Editing a minibinder against a Eubacteriales condensation domain-containing protein

The target was a condensation domain-containing protein from Eubacteriales.

Target sequence: MLKLWGKLIKHHKIIRDAVLDTALTDDSARTVRAALNDFALALDIARPIWLPKNEADLTRFIVTRFYPDQFMESVDFDWLEIEIIGDDRKKN

Starting binder: NEEELEETLDLLDEILEAAEERGLEDIVDEAEFAHTMAIREVYIEKGLNYPESKEDLEEFIEEHIDEVNEALKKYIDRLKKELEEAQ

Folding the sequences together gives this model.
């Protein structure tokens, strides 16, 4: 199981958040990408466009951001941030 | 205090802009997530459970604001040196 924390950030503060527990796949980035529809529902936002940088950042930093230009409509936040905060395969 | 952390975050934003203007992609990526990394370092140092909600994080930051600010300043100092070396 991966535990994912989705945060809407404005002026470096969380304005809304949701936590999802999701089934592990072989690839954490694919797991997060698959969860985007669930986060869109939970946070009451449009689903953002996935870019290669999103995967790269998850690999390097265990967190990724979606900026306003990745959404099909105007948004009232500075970015959506999804962080992996729990991994049943990982100790610590 | 909260004003000091806000000033530090403003400085981080300036570093991010400077790195973007110069096309320094590695520094841009590091600056983007420096705040998150600083928070993680403080949680590890104190041996705490990582936050799972907005409220948990806000309480943590209020209680440990000096430590979060110091960790963030360390990232900023490193990024400034990288910017200078890239000139």
């Amino acid at each position: 199981m991966l535990k994912l924390w989705g945060k809407l950030i404005k002026h470096h503060k969380i304005i809304r958040d949701a936590v999802l527990d999701t089934a592990l796949t072989d690839d954490s980035a694919r797991t997060v990408r698959a969860a985007l529809n669930d986060f869109a529902l939970a946070l009451d936002i449009a689903r953002p466009i996935w870019l290669p940088k999103n995967e790269a950042d998850l690999t390097r930093f265990i967190v990724t951001r979606f900026y306003p230009d990745q959404f099909m409509e105007s948004v009232d936040f500075d970015w959506l941030e999804i962080e992996i905060i729990g991994d049943d395969r990982k100790k610590n | 205090n909260e004003e000091e952390l806000e000033e530090t975050l403003d400085l981080l934003d300036e570093i991010l802009e400077a790195a973007e203007e110069r096309g320094l992609e590695d520094i841009v990526d590091e600056a983007e997530f420096a705040h998150t990394m600083a928070i993680r370092e403080v949680y590890i140092e104190k041996g705490l459970n990582y936050p799972e909600s907005k409220e948990d994080l806000e309480e943590f930051i209020e209680e440990h604001i000096d430590e979060v600010n110091e960790a963030l300043k360390k990232y900023i100092d490193r990024l400034k040196k990288e910017l200078e070396e890239a000139q």

All structures and binding changes described here were computed, not measured.

Step 1 made the binder edit D29->S in helix 2, and predicted binding was stronger. The aspartate had formed salt bridges with target K53 and R60 but sat near the like-charged D57. Serine hydrogen-bonded to both K53 and D57 and still touched target F61, so relief of repulsion probably outweighed the lost bridges. This became the running best.

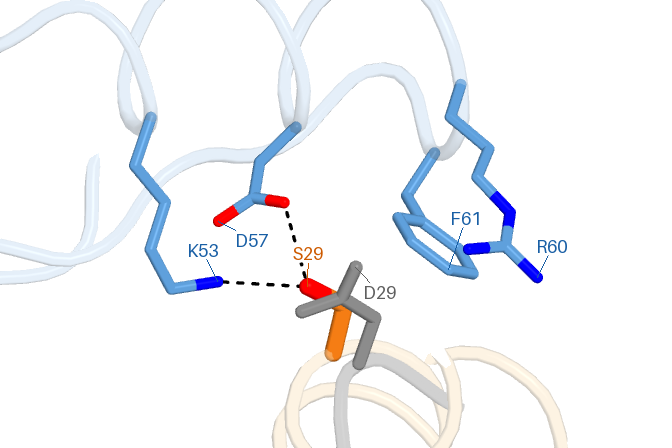
D29->S beside target K53, D57, R60 and F61, with the old side chain gray, the new one orange and target residues blue. These views use one predicted model apiece and draw its polar contacts as dashes; only those that persist from model to model count as bonds in the text.

Step 2 combined D26->W and F33->D in helix 2 and scored far below the running best. Tryptophan gave up a salt bridge to target R60. Binder F33 had lain across target D57, F61, V63, T64 and R65, whereas aspartate only touched F61 and paired with R65. Binder S29 also lost its contacts. Either edit could have been responsible.

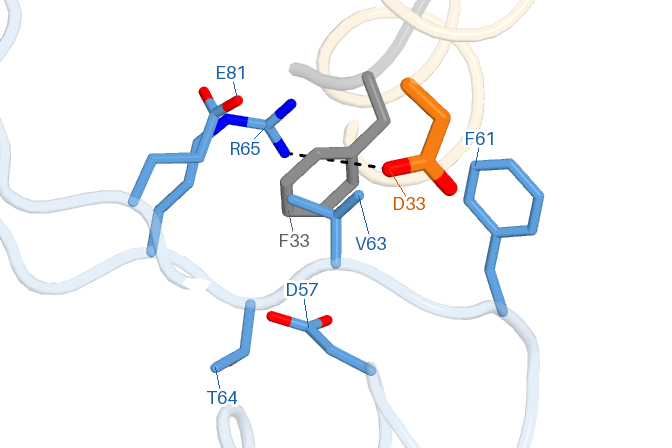
F33->D with target D57, F61, V63 and R65.

Step 3, with F33->L, I39->V, L57->E and Y75->R, was predicted to diminish binding greatly. Leucine at 33 no longer reached target T64, and glutamate at 57, in helix 3, put a charge against the ring of target W5. Positions 39 and 75 made no lasting contact. Binder R40 also lost its hydrogen bonds to the target backbone, so several losses may have added up.

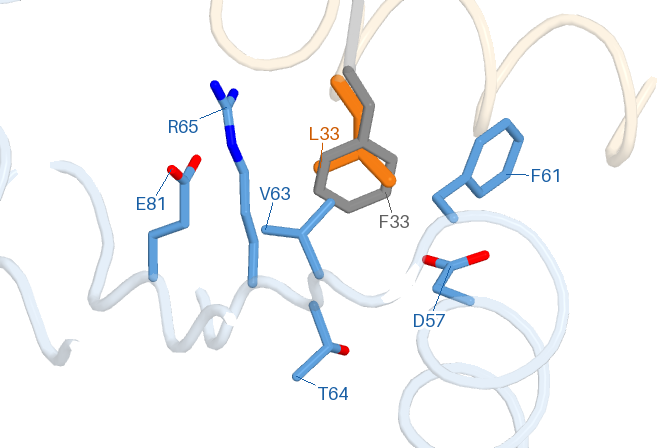
F33->L with target F61, V63, T64 and R65.

Step 4 tried L57->H alone, and the variant was predicted to bind more weakly. Histidine kept the contact with target W5 and added I14. The extra contact did not explain the result; perhaps these hydrophobic neighbors suited leucine better than a polar ring.

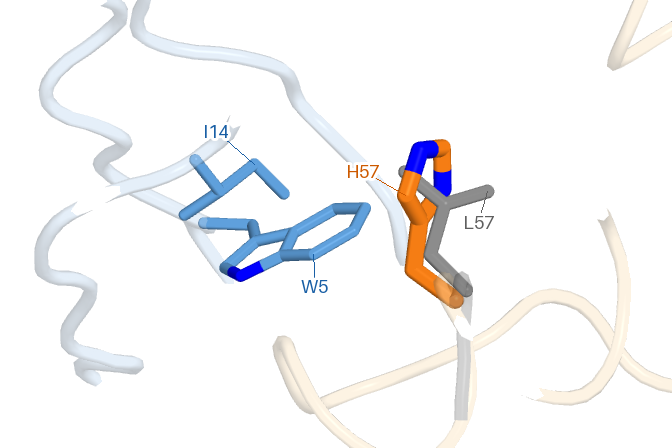
L57->H beside target W5 and I14.

Step 5 brought L9->M, L16->Y, E25->Q and E52->Q, and scored below the running best. In helix 1, position 9 still rested on target H12 and position 16 still grazed target Y67. Position 25 stayed off the interface, and loop position 52 remained against target K3 and I85. The contacts offered no explanation.

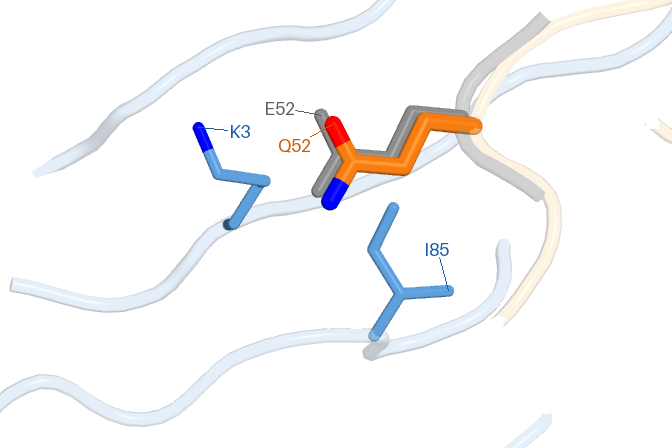
E52->Q beside target K3 and I85.

Step 6 paired H35->F with E52->Q and was predicted to boost binding. Phenylalanine in helix 2 brushed target H12, where histidine had made no lasting contact, while glutamine met target K3 and I85 as glutamate had. These small differences did not show which edit helped. Both were carried into the running best.

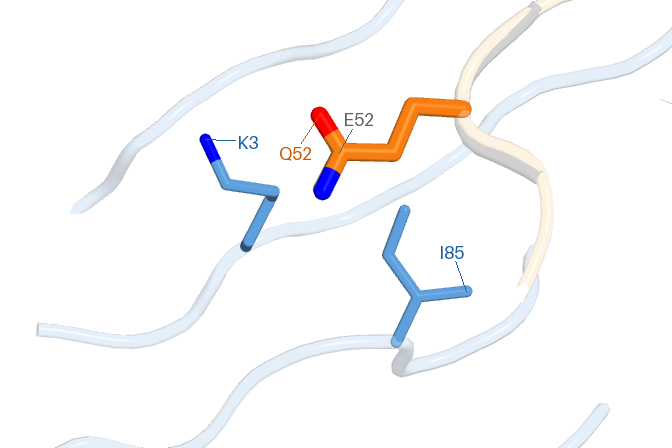
E52->Q with target K3 and I85.

Step 7 introduced L16->Q, F35->N, R40->E and K54->P, and predicted binding was far weaker. Binder R40, in helix 2, had hydrogen-bonded to the backbone of target F61 and I62 and formed a salt bridge with E83. Glutamate replaced all this with a like charge near E83, a plausible cause. Proline in helix 3 also lost the backbone hydrogen bond to target D17, and asparagine lost the light touch on target H12. A new hydrogen bond from binder Q16 to target Y67 did not compensate.

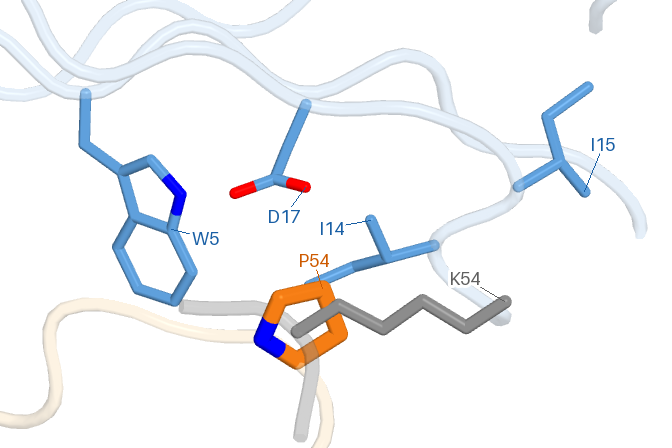
K54->P near target W5, I14, I15 and D17.

Step 8, F33->Y with L57->H, left the design less likely to bind, by the model. Tyrosine kept the phenylalanine's packing and added hydrogen bonds to target D57 and the R65 backbone, though binder S29 lost its own bond to D57. Histidine again touched target W5 and I14. Since L57->H had been unfavorable alone, it may have obscured the tyrosine's effect.

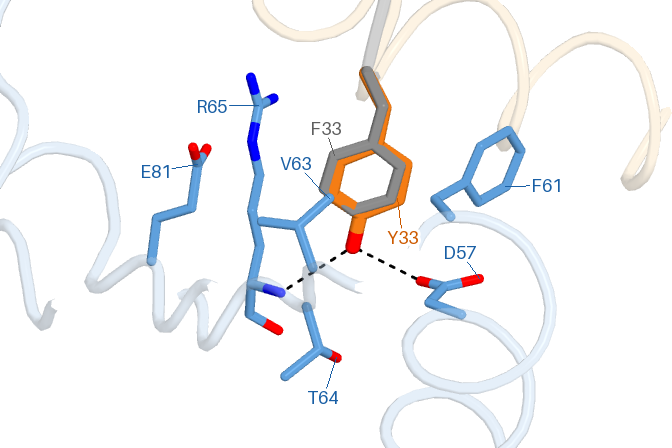
F33->Y with target D57, F61, V63 and R65.

Step 9 made R40->F and Q52->E and scored far below the running best. Phenylalanine found no stable partner, forfeiting the arginine's bonds to target F61, I62 and E83, and binder T36 lost its hydrogen bond to target E81. Glutamate gained a salt bridge to target K3. As in step 7, removing the arginine seemed the likeliest cause.

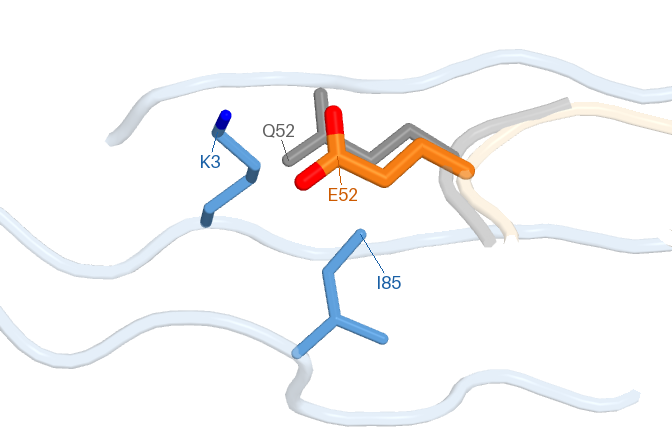
Q52->E beside target K3 and I85.

Step 10 combined L16->Y, F33->R, R40->V and Y50->N, and the variant was predicted to bind much more weakly. It could not be placed reliably on the target, so its contacts were unknown. The edits removed the ring at 33, the arginine at 40 and the loop tyrosine that had lain against target W5, E83 and I85, probably too many anchors at once.

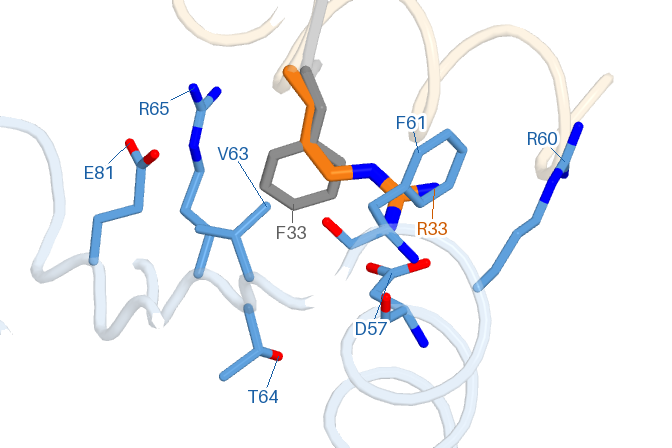
F33->R, overlaid on the earlier design's pose, near target D57, R60, F61 and R65.

Step 11 applied S29->D and F33->H, and predicted binding was weaker. Aspartate paired with target K53 but restored the like charge beside D57. Histidine hydrogen-bonded to target D57 and touched F61 and V63, without reaching T64 or R65. Both the repulsion and the smaller ring could have contributed.

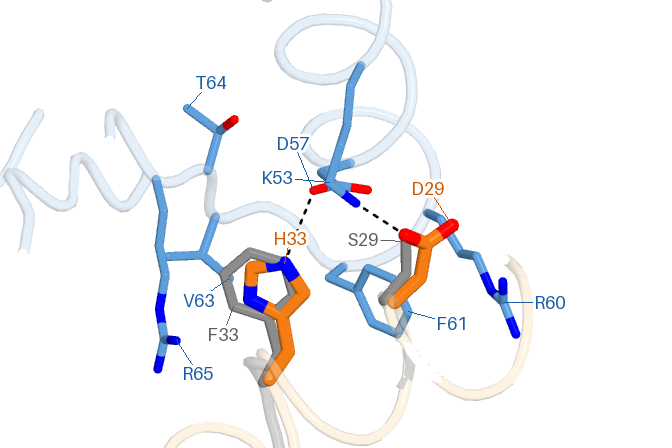
F33->H and S29->D with target K53, D57, F61 and V63.

Step 12, with E2->L, M37->E, Q52->E and L57->H, was predicted to diminish binding. Leucine lost a faint contact with target K13, glutamate at 37 set a charge against target F61, and position 52 kept its partners. Histidine met target W5 and I14 as in step 4, and might have been enough to account for the decline.

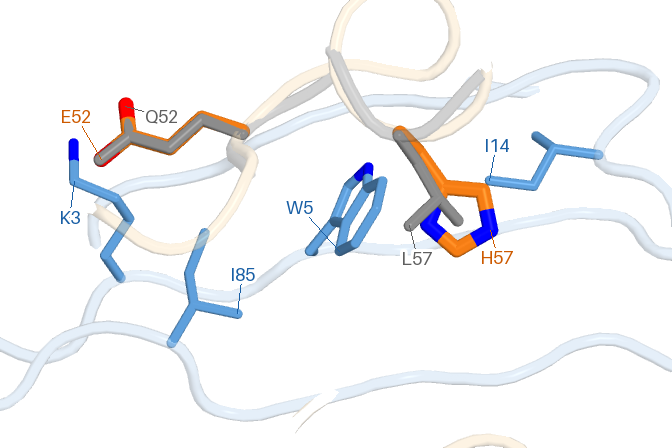
Q52->E and L57->H near target K3, W5, I14 and I85.

Step 13 made E2->K, V28->A, N49->K and K54->A and scored below the running best. None of the first three new residues held a target contact, and alanine at 54 kept both the packing against target I14 and the backbone bond to D17. Binder S29 lost its hydrogen bonds to target K53 and D57, hinting at an indirect effect.

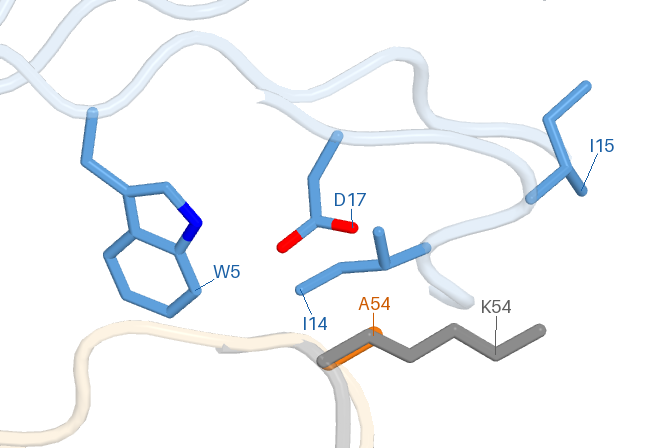
K54->A near target W5, I14, I15 and D17.

Step 14 introduced S29->E, E30->D, Y50->V and K54->Y; by the model, the design was far less likely to bind. No dependable bound structure emerged. Judging from the old contacts, the edits may have returned an acid beside target D57, shortened the reach to R60 and removed the tyrosine's packing and hydrogen bond at target E83.

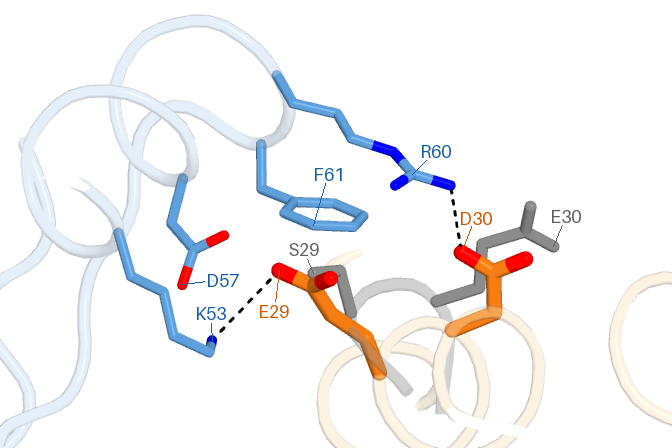
S29->E and E30->D with target K53, D57, R60 and F61.

Step 15 paired Q52->E with E59->K and scored about level with the running best, which was retained. Position 52 still lay against target K3 and I85, and position 59 in helix 3 stayed off the interface. Position 52 thus appeared to tolerate either the acid or the amide.

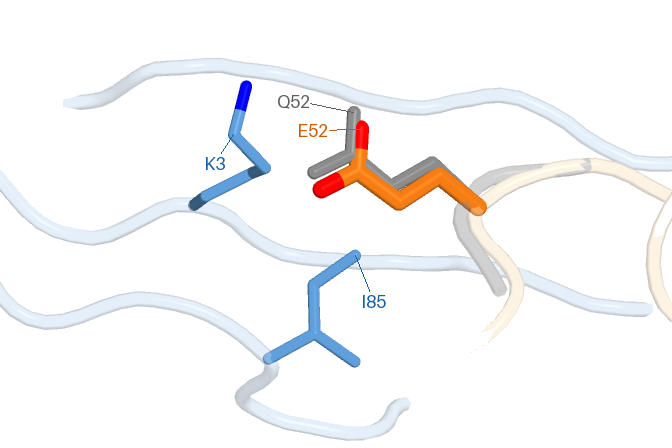
Q52->E with target K3 and I85.

Step 16 combined E2->S, D10->E, F33->Y and Y43->S, and the variant was predicted to bind more tightly. Tyrosine at 33 preserved the ring's packing and hydrogen-bonded to target D57 and the R65 backbone. Unlike in step 8, binder S29 kept its bond to D57, and binder L57 remained, now also reaching target I14. Binder M37 and R40 gained packing against target F61 and E83, respectively, while binder Q52 left target K3. The other new residues made no lasting contact, so tyrosine was a plausible contributor, though never tested alone. All four edits were kept.

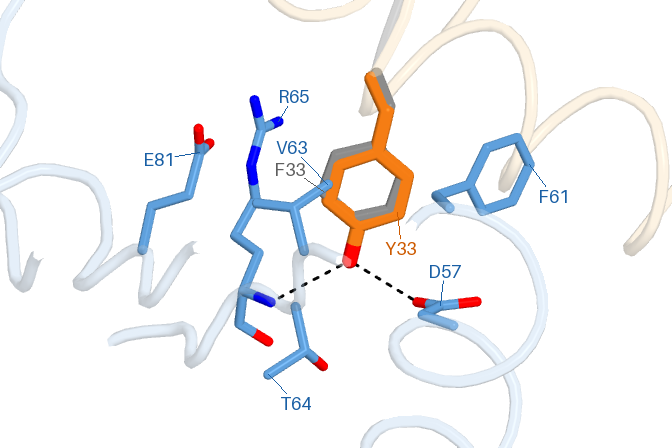
F33->Y beside target D57, F61, V63 and R65.

The overall best carried D29->S, H35->F, E52->Q, E2->S, D10->E, F33->Y and Y43->S. Its predicted binding was far stronger than the starting binder's, with a confidently modelled interface.

Final binder: NSEELEETLELLDEILEAAEERGLEDIVSEAEYAFTMAIREVSIEKGLNYPQSKEDLEEFIEEHIDEVNEALKKYIDRLKKELEEAQ

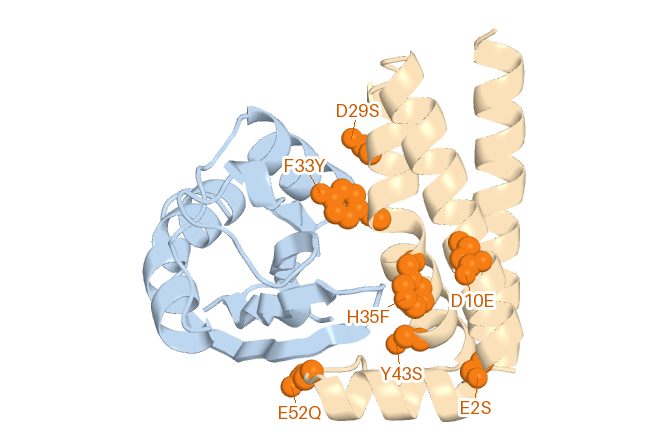
The whole final complex, target pale blue and binder pale orange, with side chains that differ from the start as orange spheres.

The predictions favored an interface built around binder helix 2. They preferred a small, neutral hydrogen-bonding residue at 29, between target K53 and D57, and a large aromatic ring at 33 across target F61 and V63 to R65, with tyrosine in the best design. Arginine at 40 tied the target backbone to E83, and acids at 26, 30 and 32 paired with target R60 and K53. Beyond that helix, binder Y50 and a hydrophobic leucine at 57 covered the patch around target W5, while position 54 made a backbone bond to target D17. The predictions argued against an acid at 29, a smaller or charged residue at 33, a polar one at 57, and replacing binder R40 or Y50. Only the preferences at 29 and 57 were backed by single edits; the rest were inferred from combinations.